Nanobody variants against an MmcQ-like protein

Target, MmcQ-like protein: MTLTILNDYCLSFKGALKEYPFDDTTAVYKVGNKIFALIDEERNPPRINLKCDPYYARELRELYENVTAGYHMNKKHWNTIICDRNLEDALILGWIDDSYELVYKGLSQKMKAFISNS

Starting nanobody, numbered sequentially rather than by an antibody scheme: EVQLVESGGGVVQPGGSLRLSCAASGFTISERMLSWVRQAPGKGPEWVSAIVIRIDSTYYADSVKGRFTISRDNSKNTLYLQMNSLRPEDTALYYCAKDHITLVFFFRKISSQGTLVTVSS

In silico complex, binder last:
């Protein structure tokens, strides 16, 4: 998995915007002004923080060495994924999909309508 | 309600071909990443292939690359898996998925029945 693939995938979601609100190297991806992904651009292999249902977040951490509690995020709802060769790219992309959907579902109906029409 | 219904499985000789279908209802397949997963007797689930419609990309496990082709028909809301050059080790229950967390770990939010593929030598 490459940083370019992660970045391009995060930006492929409808209404997704990229910002650097904390420093020059932590990319933050938002939909409806809510964060769905963060990438530490200086890490090799890349690391991505994704929102996850709290129950499944714990299960993922137990099953994958590459999955740890969210770094500098709410540890109940966020995981950090180390995107090395030992983890299938398609799984990581699917988890990004899951994170975006989780955040999008929590947006107001007004915000959802705005995103759908843009 | 969300449903995924697999079909197209059967018994084939080694070297044969099958085409699996996954008919979706309750959501639009063009809006989601979709996968094929299989489970051989006595083994855990194995991810096989994914289609990422948003970036028009397909992904395959090394064990099936070059032999299997994932595709979709948006007008029929249906996902396909064309399986060629089948081997005995491809014998498994095949199912499609849209929630990648639940199929990899222990919990399924969306139930599917799967379709059985048997490659007899």
């Amino acid at each position: 998995m490459t940083l370019t693939i992660l970045n391009d995938y995060c930006l492929s979601f409808k209404g997704a915007l990229k910002e650097y609100p904390f420093d020059d190297t932590t990319a933050v991806y938002k939909v409806g002004n809510k964060i769905f992904a963060l990438i530490d651009e200086e890490r090799n292999p890349p690391r991505i923080n994704l929102k996850c249902d709290p129950y499944y977040a714990r299960e993922l951490r137990e099953l994958y060495e590459n999955v740890t509690a969210g770094y500098h995020m709410n540890k109940k709802h966020w995981n950090t994924i180390i995107c090395d060769r030992n983890l299938e790219d398609a799984l990581i992309l699917g988890w990004i999909d899951d994170s975006y959907e989780l955040v999008y579902k929590g947006l107001s109906q007004k915000m959802k309508a705005f995103i759908s029409n843009s | 309600e969300v449903q995924l219904v697999e079909s197209g499985g059967g018994v084939v000789q080694p070297g044969g071909s099958l085409r699996l279908s996954c008919a979706a209802s309750g959501f639009t397949i063009s809006e989601r990443m979709l996968s094929w997963v299989r489970q051989a007797p006595g083994k855990g689930p194995e991810w096989v292939s994914a289609i990422v419609i948003r970036i028009d990309s397909t992904y395959y496990a090394d064990s099936v690359k070059g032999r299997f082709t994932i595709s979709r028909d948006n007008s029929k809301n249906t996902l396909y898996l064309q399986m060629n050059s089948l081997r005995p080790e491809d014998t498994a229950l095949y199912y499609c998925a849209k929630d990648h967390i639940t199929l990899v770990f222990f919990f399924r939010k969306i139930s599917s029945q799967g379709t059985l593929v048997t490659v007899s030598s």

All structures and binding changes described here were predicted by computation, not observed in experiments.

1. R54K+T102P. Binder Arg54 lay against target Ser12 and Phe13 and formed a salt bridge with Asp97, while binder Thr102 had no steady partner. Predicted affinity rose, and this variant became the template. Lys54 met target Tyr9 and Phe13, and Pro102 rested on the helix bearing Tyr56, Glu59 and Leu60. Among other shifts, binder His100 gained a hydrogen bond to target Asp98, and binder Trp47 lost its contacts. Proline's new packing may have helped, but neither change was tested alone.

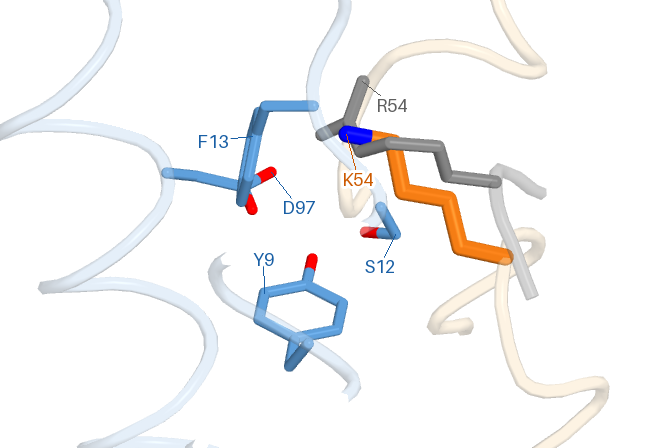
R54K beside target Tyr9, Ser12, Phe13 and Asp97, with the old side chain gray, the new one orange and target residues blue. Each close-up shows one of several predicted models, with close polar atoms joined by dashes; the text follows the consensus of the predictions, so the two can differ.

2. E31D. Binder Glu31 had no lasting contact with the target. The change was predicted to be neutral and was not kept. Asp31 only grazed target Phe13 and Asp97, suggesting a peripheral position, and the hydrogen bond from binder His100 to target Asp98 disappeared.

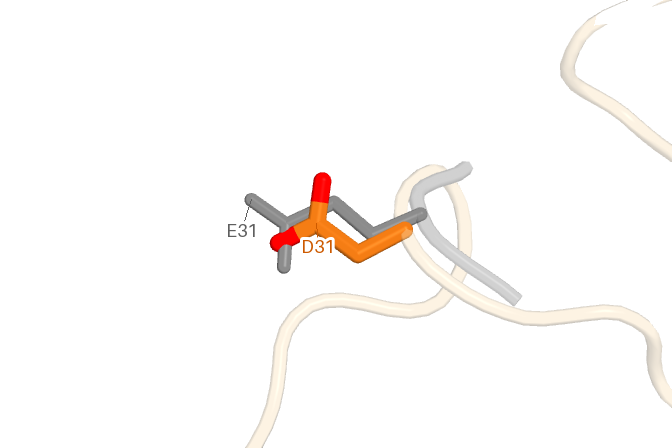
E31D, with no target residue near enough to draw.

3. I101L+F105L. In the binder's CDR3 loop, Ile101 touched target Tyr56, and Phe105 covered target Tyr55, Tyr56 and Glu59. The variant was predicted to bind worse. Both leucines reached Tyr56, but Leu105 missed Tyr55, and binder Pro102 slipped off Tyr56. Either the missing aromatic ring or the altered branching at 101 could have disturbed the fit.

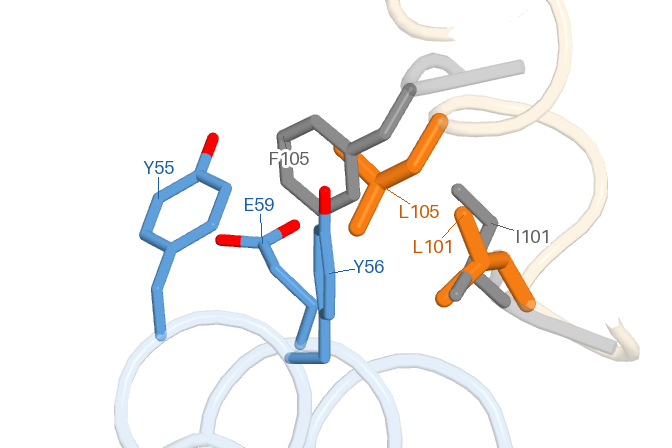
I101L+F105L with target Tyr55, Tyr56 and Glu59.

4. Y59T. Binder Tyr59 leaned on target Asp89 and Ala90, at the start of a helix. Threonine was predicted to weaken binding. No reliable pose emerged, so it could only be inferred that the short side chain failed to replace the ring's surface.

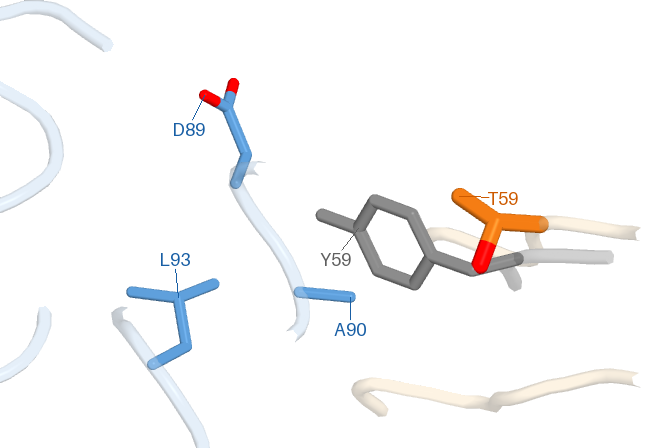
Y59T with target Asp89, Ala90 and Leu93.

5. K109N. Binder Lys109 lay against target Tyr56. Predicted affinity was about the same, and the template stayed. Asn109 hydrogen-bonded to Tyr56, while binder His100 lost its bond to target Asp98, possibly an even trade.

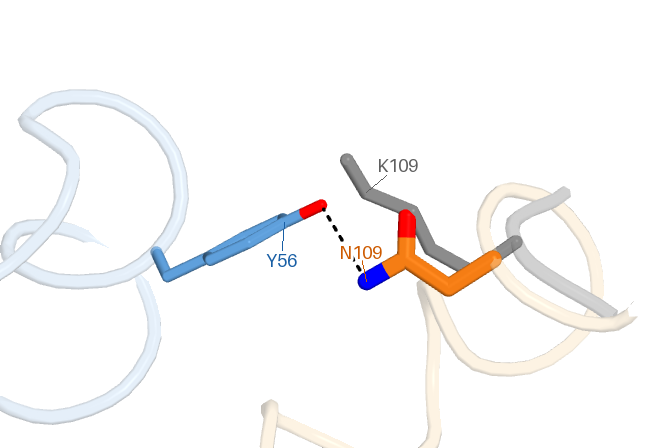
K109N with target Tyr56.

6. Y59V. Valine replaced the binder tyrosine that contacted target Asp89 and Ala90. Predicted affinity fell. Its contacts could not be assigned with confidence, but since nonpolar valine fared like threonine, lost size seemed a likelier cause than polarity.

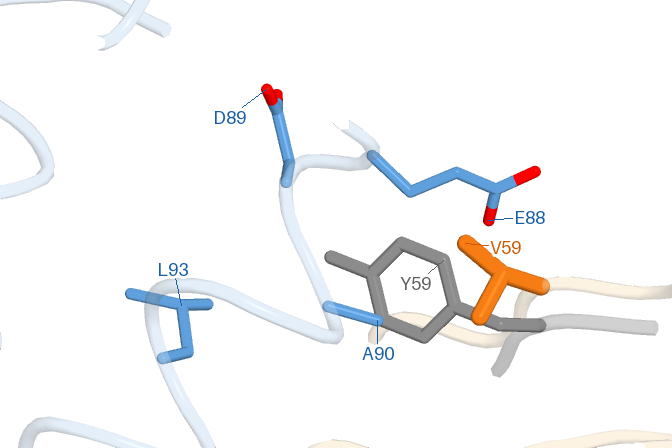
Y59V with target Glu88, Asp89, Ala90 and Leu93.

7. K54E. Binder Lys54 rested on the rings of target Tyr9 and Phe13. The change was predicted to be strongly deleterious. The pose was uncertain, but a negative charge may have been repelled by nearby target acids such as Asp8 and Asp97, a problem neither lysine nor arginine would face.

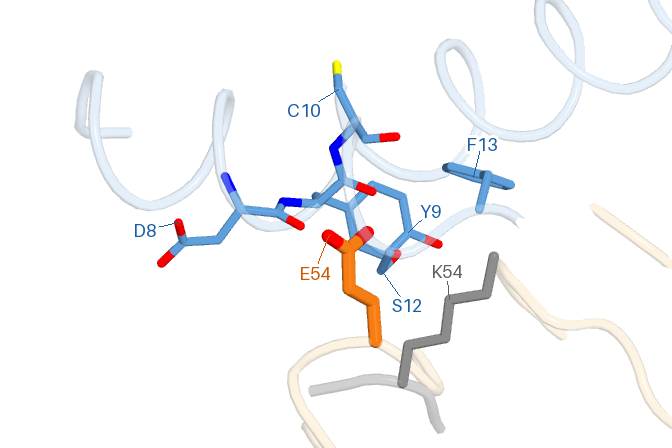
K54E, overlaid on the template's pose, with target Asp8, Tyr9, Ser12 and Phe13.

8. K98S+F105P. Binder Lys98 formed a salt bridge with target Glu101, and binder Phe105 contacted target Tyr55, Tyr56 and Glu59. Together the changes were predicted to weaken binding. With no dependable pose, the lost charge, the lost ring and proline's constraint on the loop all remained possible causes.

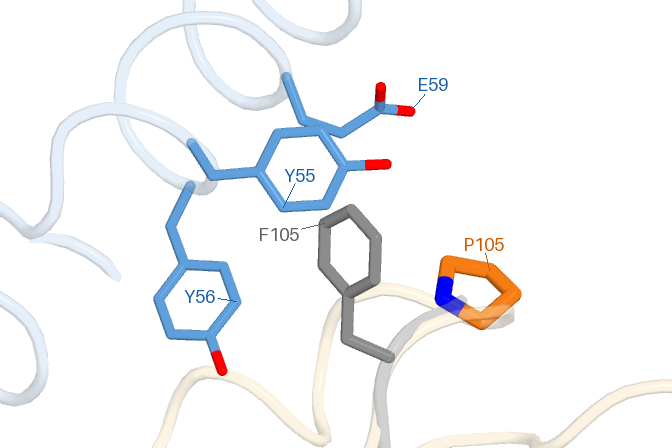
F105P, overlaid on the template's pose, with target Tyr55, Tyr56 and Glu59.

9. Y59G. This removed the binder side chain lying on target Asp89 and Ala90. Predicted affinity fell sharply. The variant could not be placed reliably, but the order of tyrosine, then threonine or valine, then glycine suggested that bulk mattered here. Glycine may also have loosened the backbone.

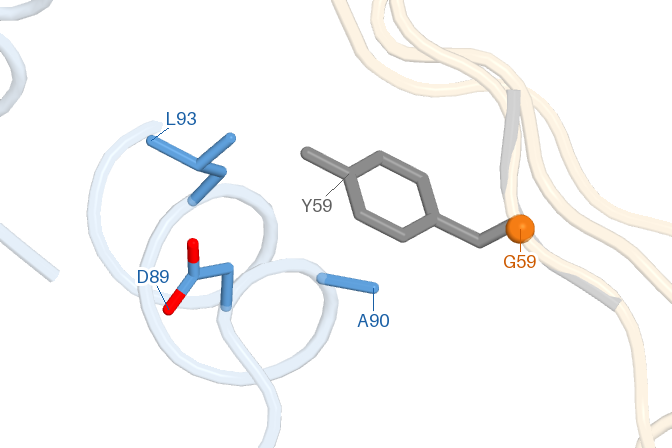
Y59G, overlaid on the template's pose, with target Asp89, Ala90 and Leu93.

10. E31D+V104S. Binder Glu31 lacked a stable contact, and binder Val104 sat against target Glu59. The variant was predicted to bind better and became the template. Ser104 hydrogen-bonded to Glu59, Asp31 brushed target Asp97, and binder His100 lost its bond to target Asp98. Since E31D alone had been neutral, the gain probably came from serine, whose hydroxyl suits a carboxylate better than valine's methyl groups do.

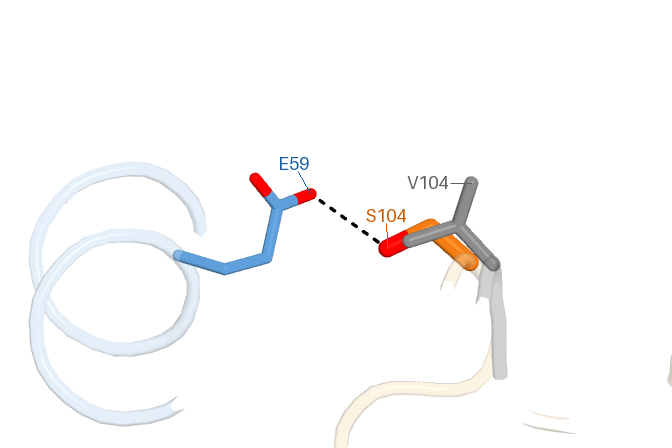
V104S with target Glu59.

11. I53S. Binder Ile53, in CDR2, made no consistent target contact. The change was predicted to be beneficial and was carried forward. Ser53 had no steady partner either, but binder Lys54 gained a hydrogen bond to the backbone of target Ser12, and binder Ile55 reached target Tyr9. The effect seemed indirect, perhaps a resettling of the loop.

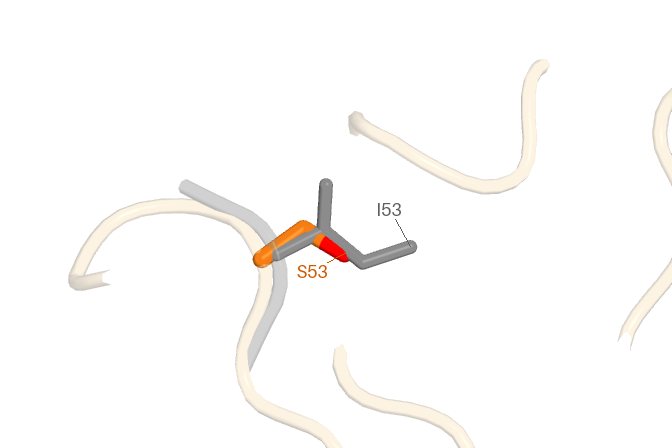
I53S, with no target residue within drawing range.

12. I101F+K109F. Binder Ile101 packed against target Tyr56, which binder Lys109 now only skimmed. The variant was predicted to bind far worse. Both phenylalanines contacted Tyr56, and binder Lys54 lost its bond to target Ser12. Crowding around the tyrosine was possible, but the contacts did not explain so large a drop.

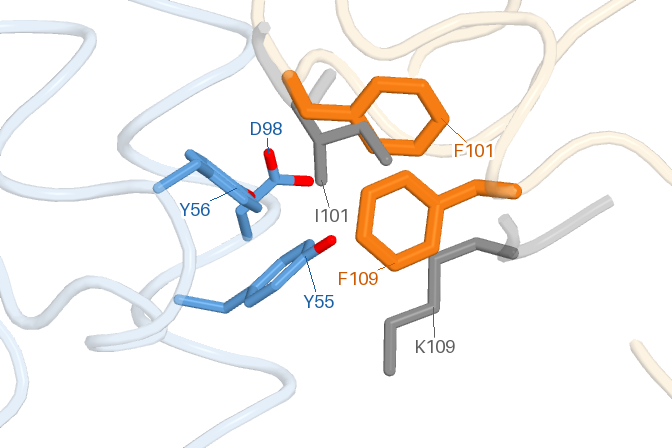
I101F+K109F with target Tyr55, Tyr56 and Asp98.

13. M33F+H100N. Binder Met33 lay over target Ala90, Leu93 and Gly94, with a backbone hydrogen bond to Asp97. Binder His100 also touched Gly94, with backbone hydrogen bonds to target Trp95 and Asp98. The pair was predicted to weaken binding greatly, and no trustworthy pose resulted. A rigid ring may not have fitted where flexible methionine hugged the helix, or asparagine may have covered Gly94 poorly.

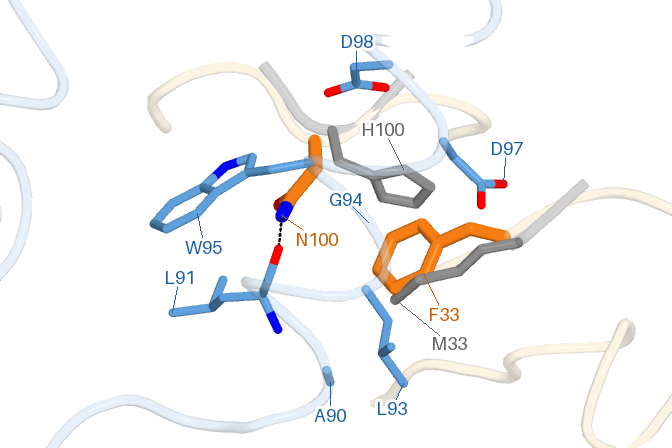
M33F+H100N with target Ala90, Leu93, Gly94, Trp95, Asp97 and Asp98.

14. I101L. Binder Ile101, resting on target Tyr56, was this time changed alone. Predicted affinity fell. Leu101 kept that contact, and binder Arg108 gained a hydrogen bond to target Tyr55, so the contacts offered no explanation. A need for isoleucine's β-branched shape would fit this result and variants 3 and 12.

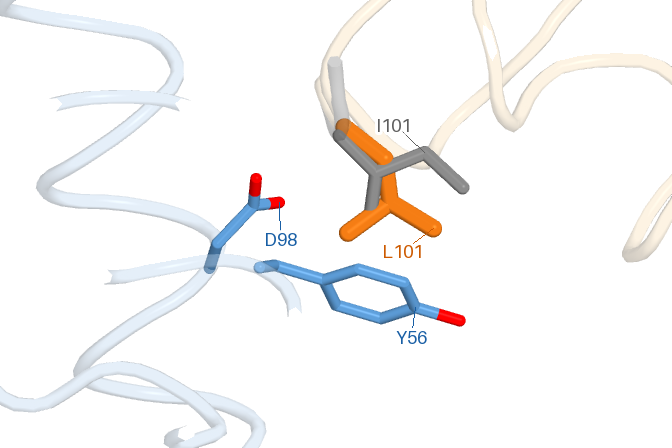
I101L with target Tyr56 and Asp98.

15. I55L. Binder Ile55 touched target Tyr9. Leucine was predicted to strengthen binding, and the variant became the template. Leu55 spanned target Tyr9 and Leu93, and binder Arg32 and Met33 gained packing against target Asp97. Binder Val52 left Leu93, and binder Lys54 lost its bond to target Ser12. Branching farther from the backbone probably let leucine bridge the neighboring target helices.

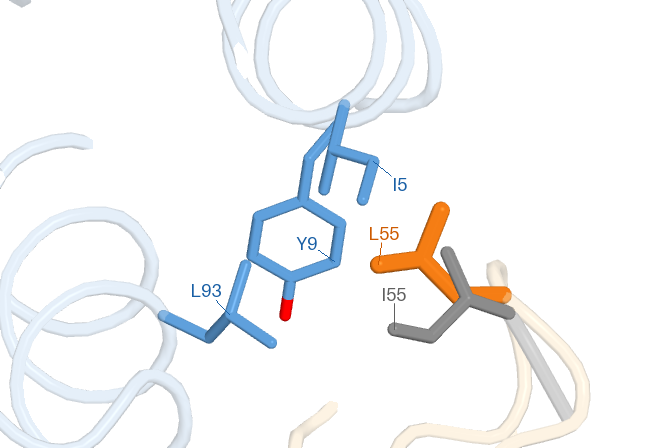
I55L with target Ile5, Tyr9 and Leu93.

16. R32M. Binder Arg32 formed salt bridges with target Asp97, Asp98 and Glu101. The change was predicted to be deleterious. Met32 retained only packing against Glu101, suggesting that this acidic patch called for a positive charge as well as a long side chain.

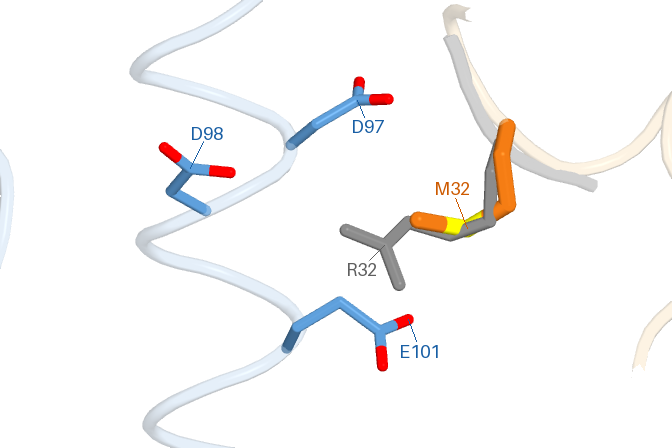
R32M with target Asp97, Asp98 and Glu101.

17. M33Q. Binder Met33 lay along target Ala90, Leu93, Gly94 and Asp97. The variant was predicted to bind worse. Gln33 kept the backbone bond to Asp97 and hydrogen-bonded to the backbone of Ala90, but methionine's packing was gone. New polar contacts, including a salt bridge from binder Lys98 to target Glu101, apparently did not make up for the lost nonpolar fit.

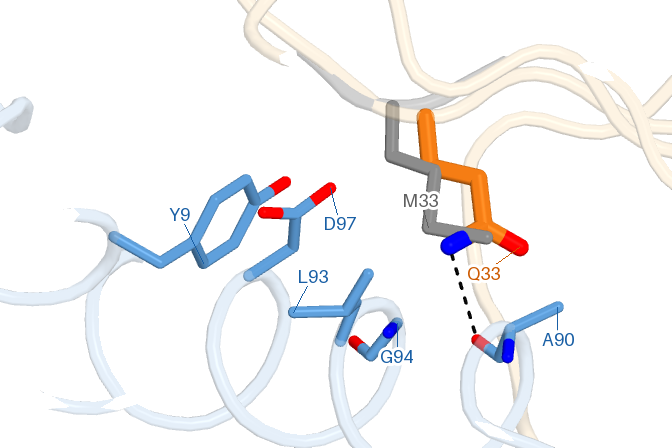
M33Q with target Tyr9, Ala90, Leu93, Gly94 and Asp97.

The best design was variant 15, which carried E31D+I53S+R54K+I55L+T102P+V104S. It was predicted to bind far better than the starting nanobody, and its interface was modelled with confidence.

Final sequence: EVQLVESGGGVVQPGGSLRLSCAASGFTISDRMLSWVRQAPGKGPEWVSAIVSKLDSTYYADSVKGRFTISRDNSKNTLYLQMNSLRPEDTALYYCAKDHIPLSFFFRKISSQGTLVTVSS

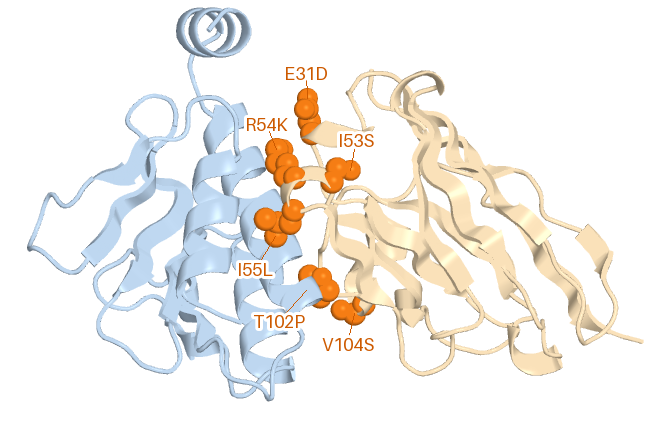
The final complex, with the target pale blue, the binder pale orange and the side chains that differ from the start as orange spheres.

Along the target helix from Asp89 to Glu101, the predictions favored nonpolar cover at one end and positive charge at the other. Binder Met33 and the large ring of Tyr59 covered target Ala90 and Leu93, binder His100 met target Gly94 and Asp98, and binder Arg32 paired with the acidic cluster. Around target Tyr9 and Phe13, the favored binder loop had lysine at 54, leucine at 55 and a small serine at 53, which made no steady contact itself. Against target Tyr55 to Leu60, the preferred combination was binder Ile101, Pro102 and Phe105 for packing, with a hydrogen-bond donor at 104 for target Glu59.

The predictions argued against an acid at binder position 54, a small residue at 59, loss of charge at 32, a polar replacement at 33, and even leucine at 101. Phenylalanine at 33, 101 or 109 and replacements of Lys98, His100 or Phe105 were disfavored only in pairs, so their individual costs remained unknown. Modest polar changes at 31 and 109 were predicted to be neutral.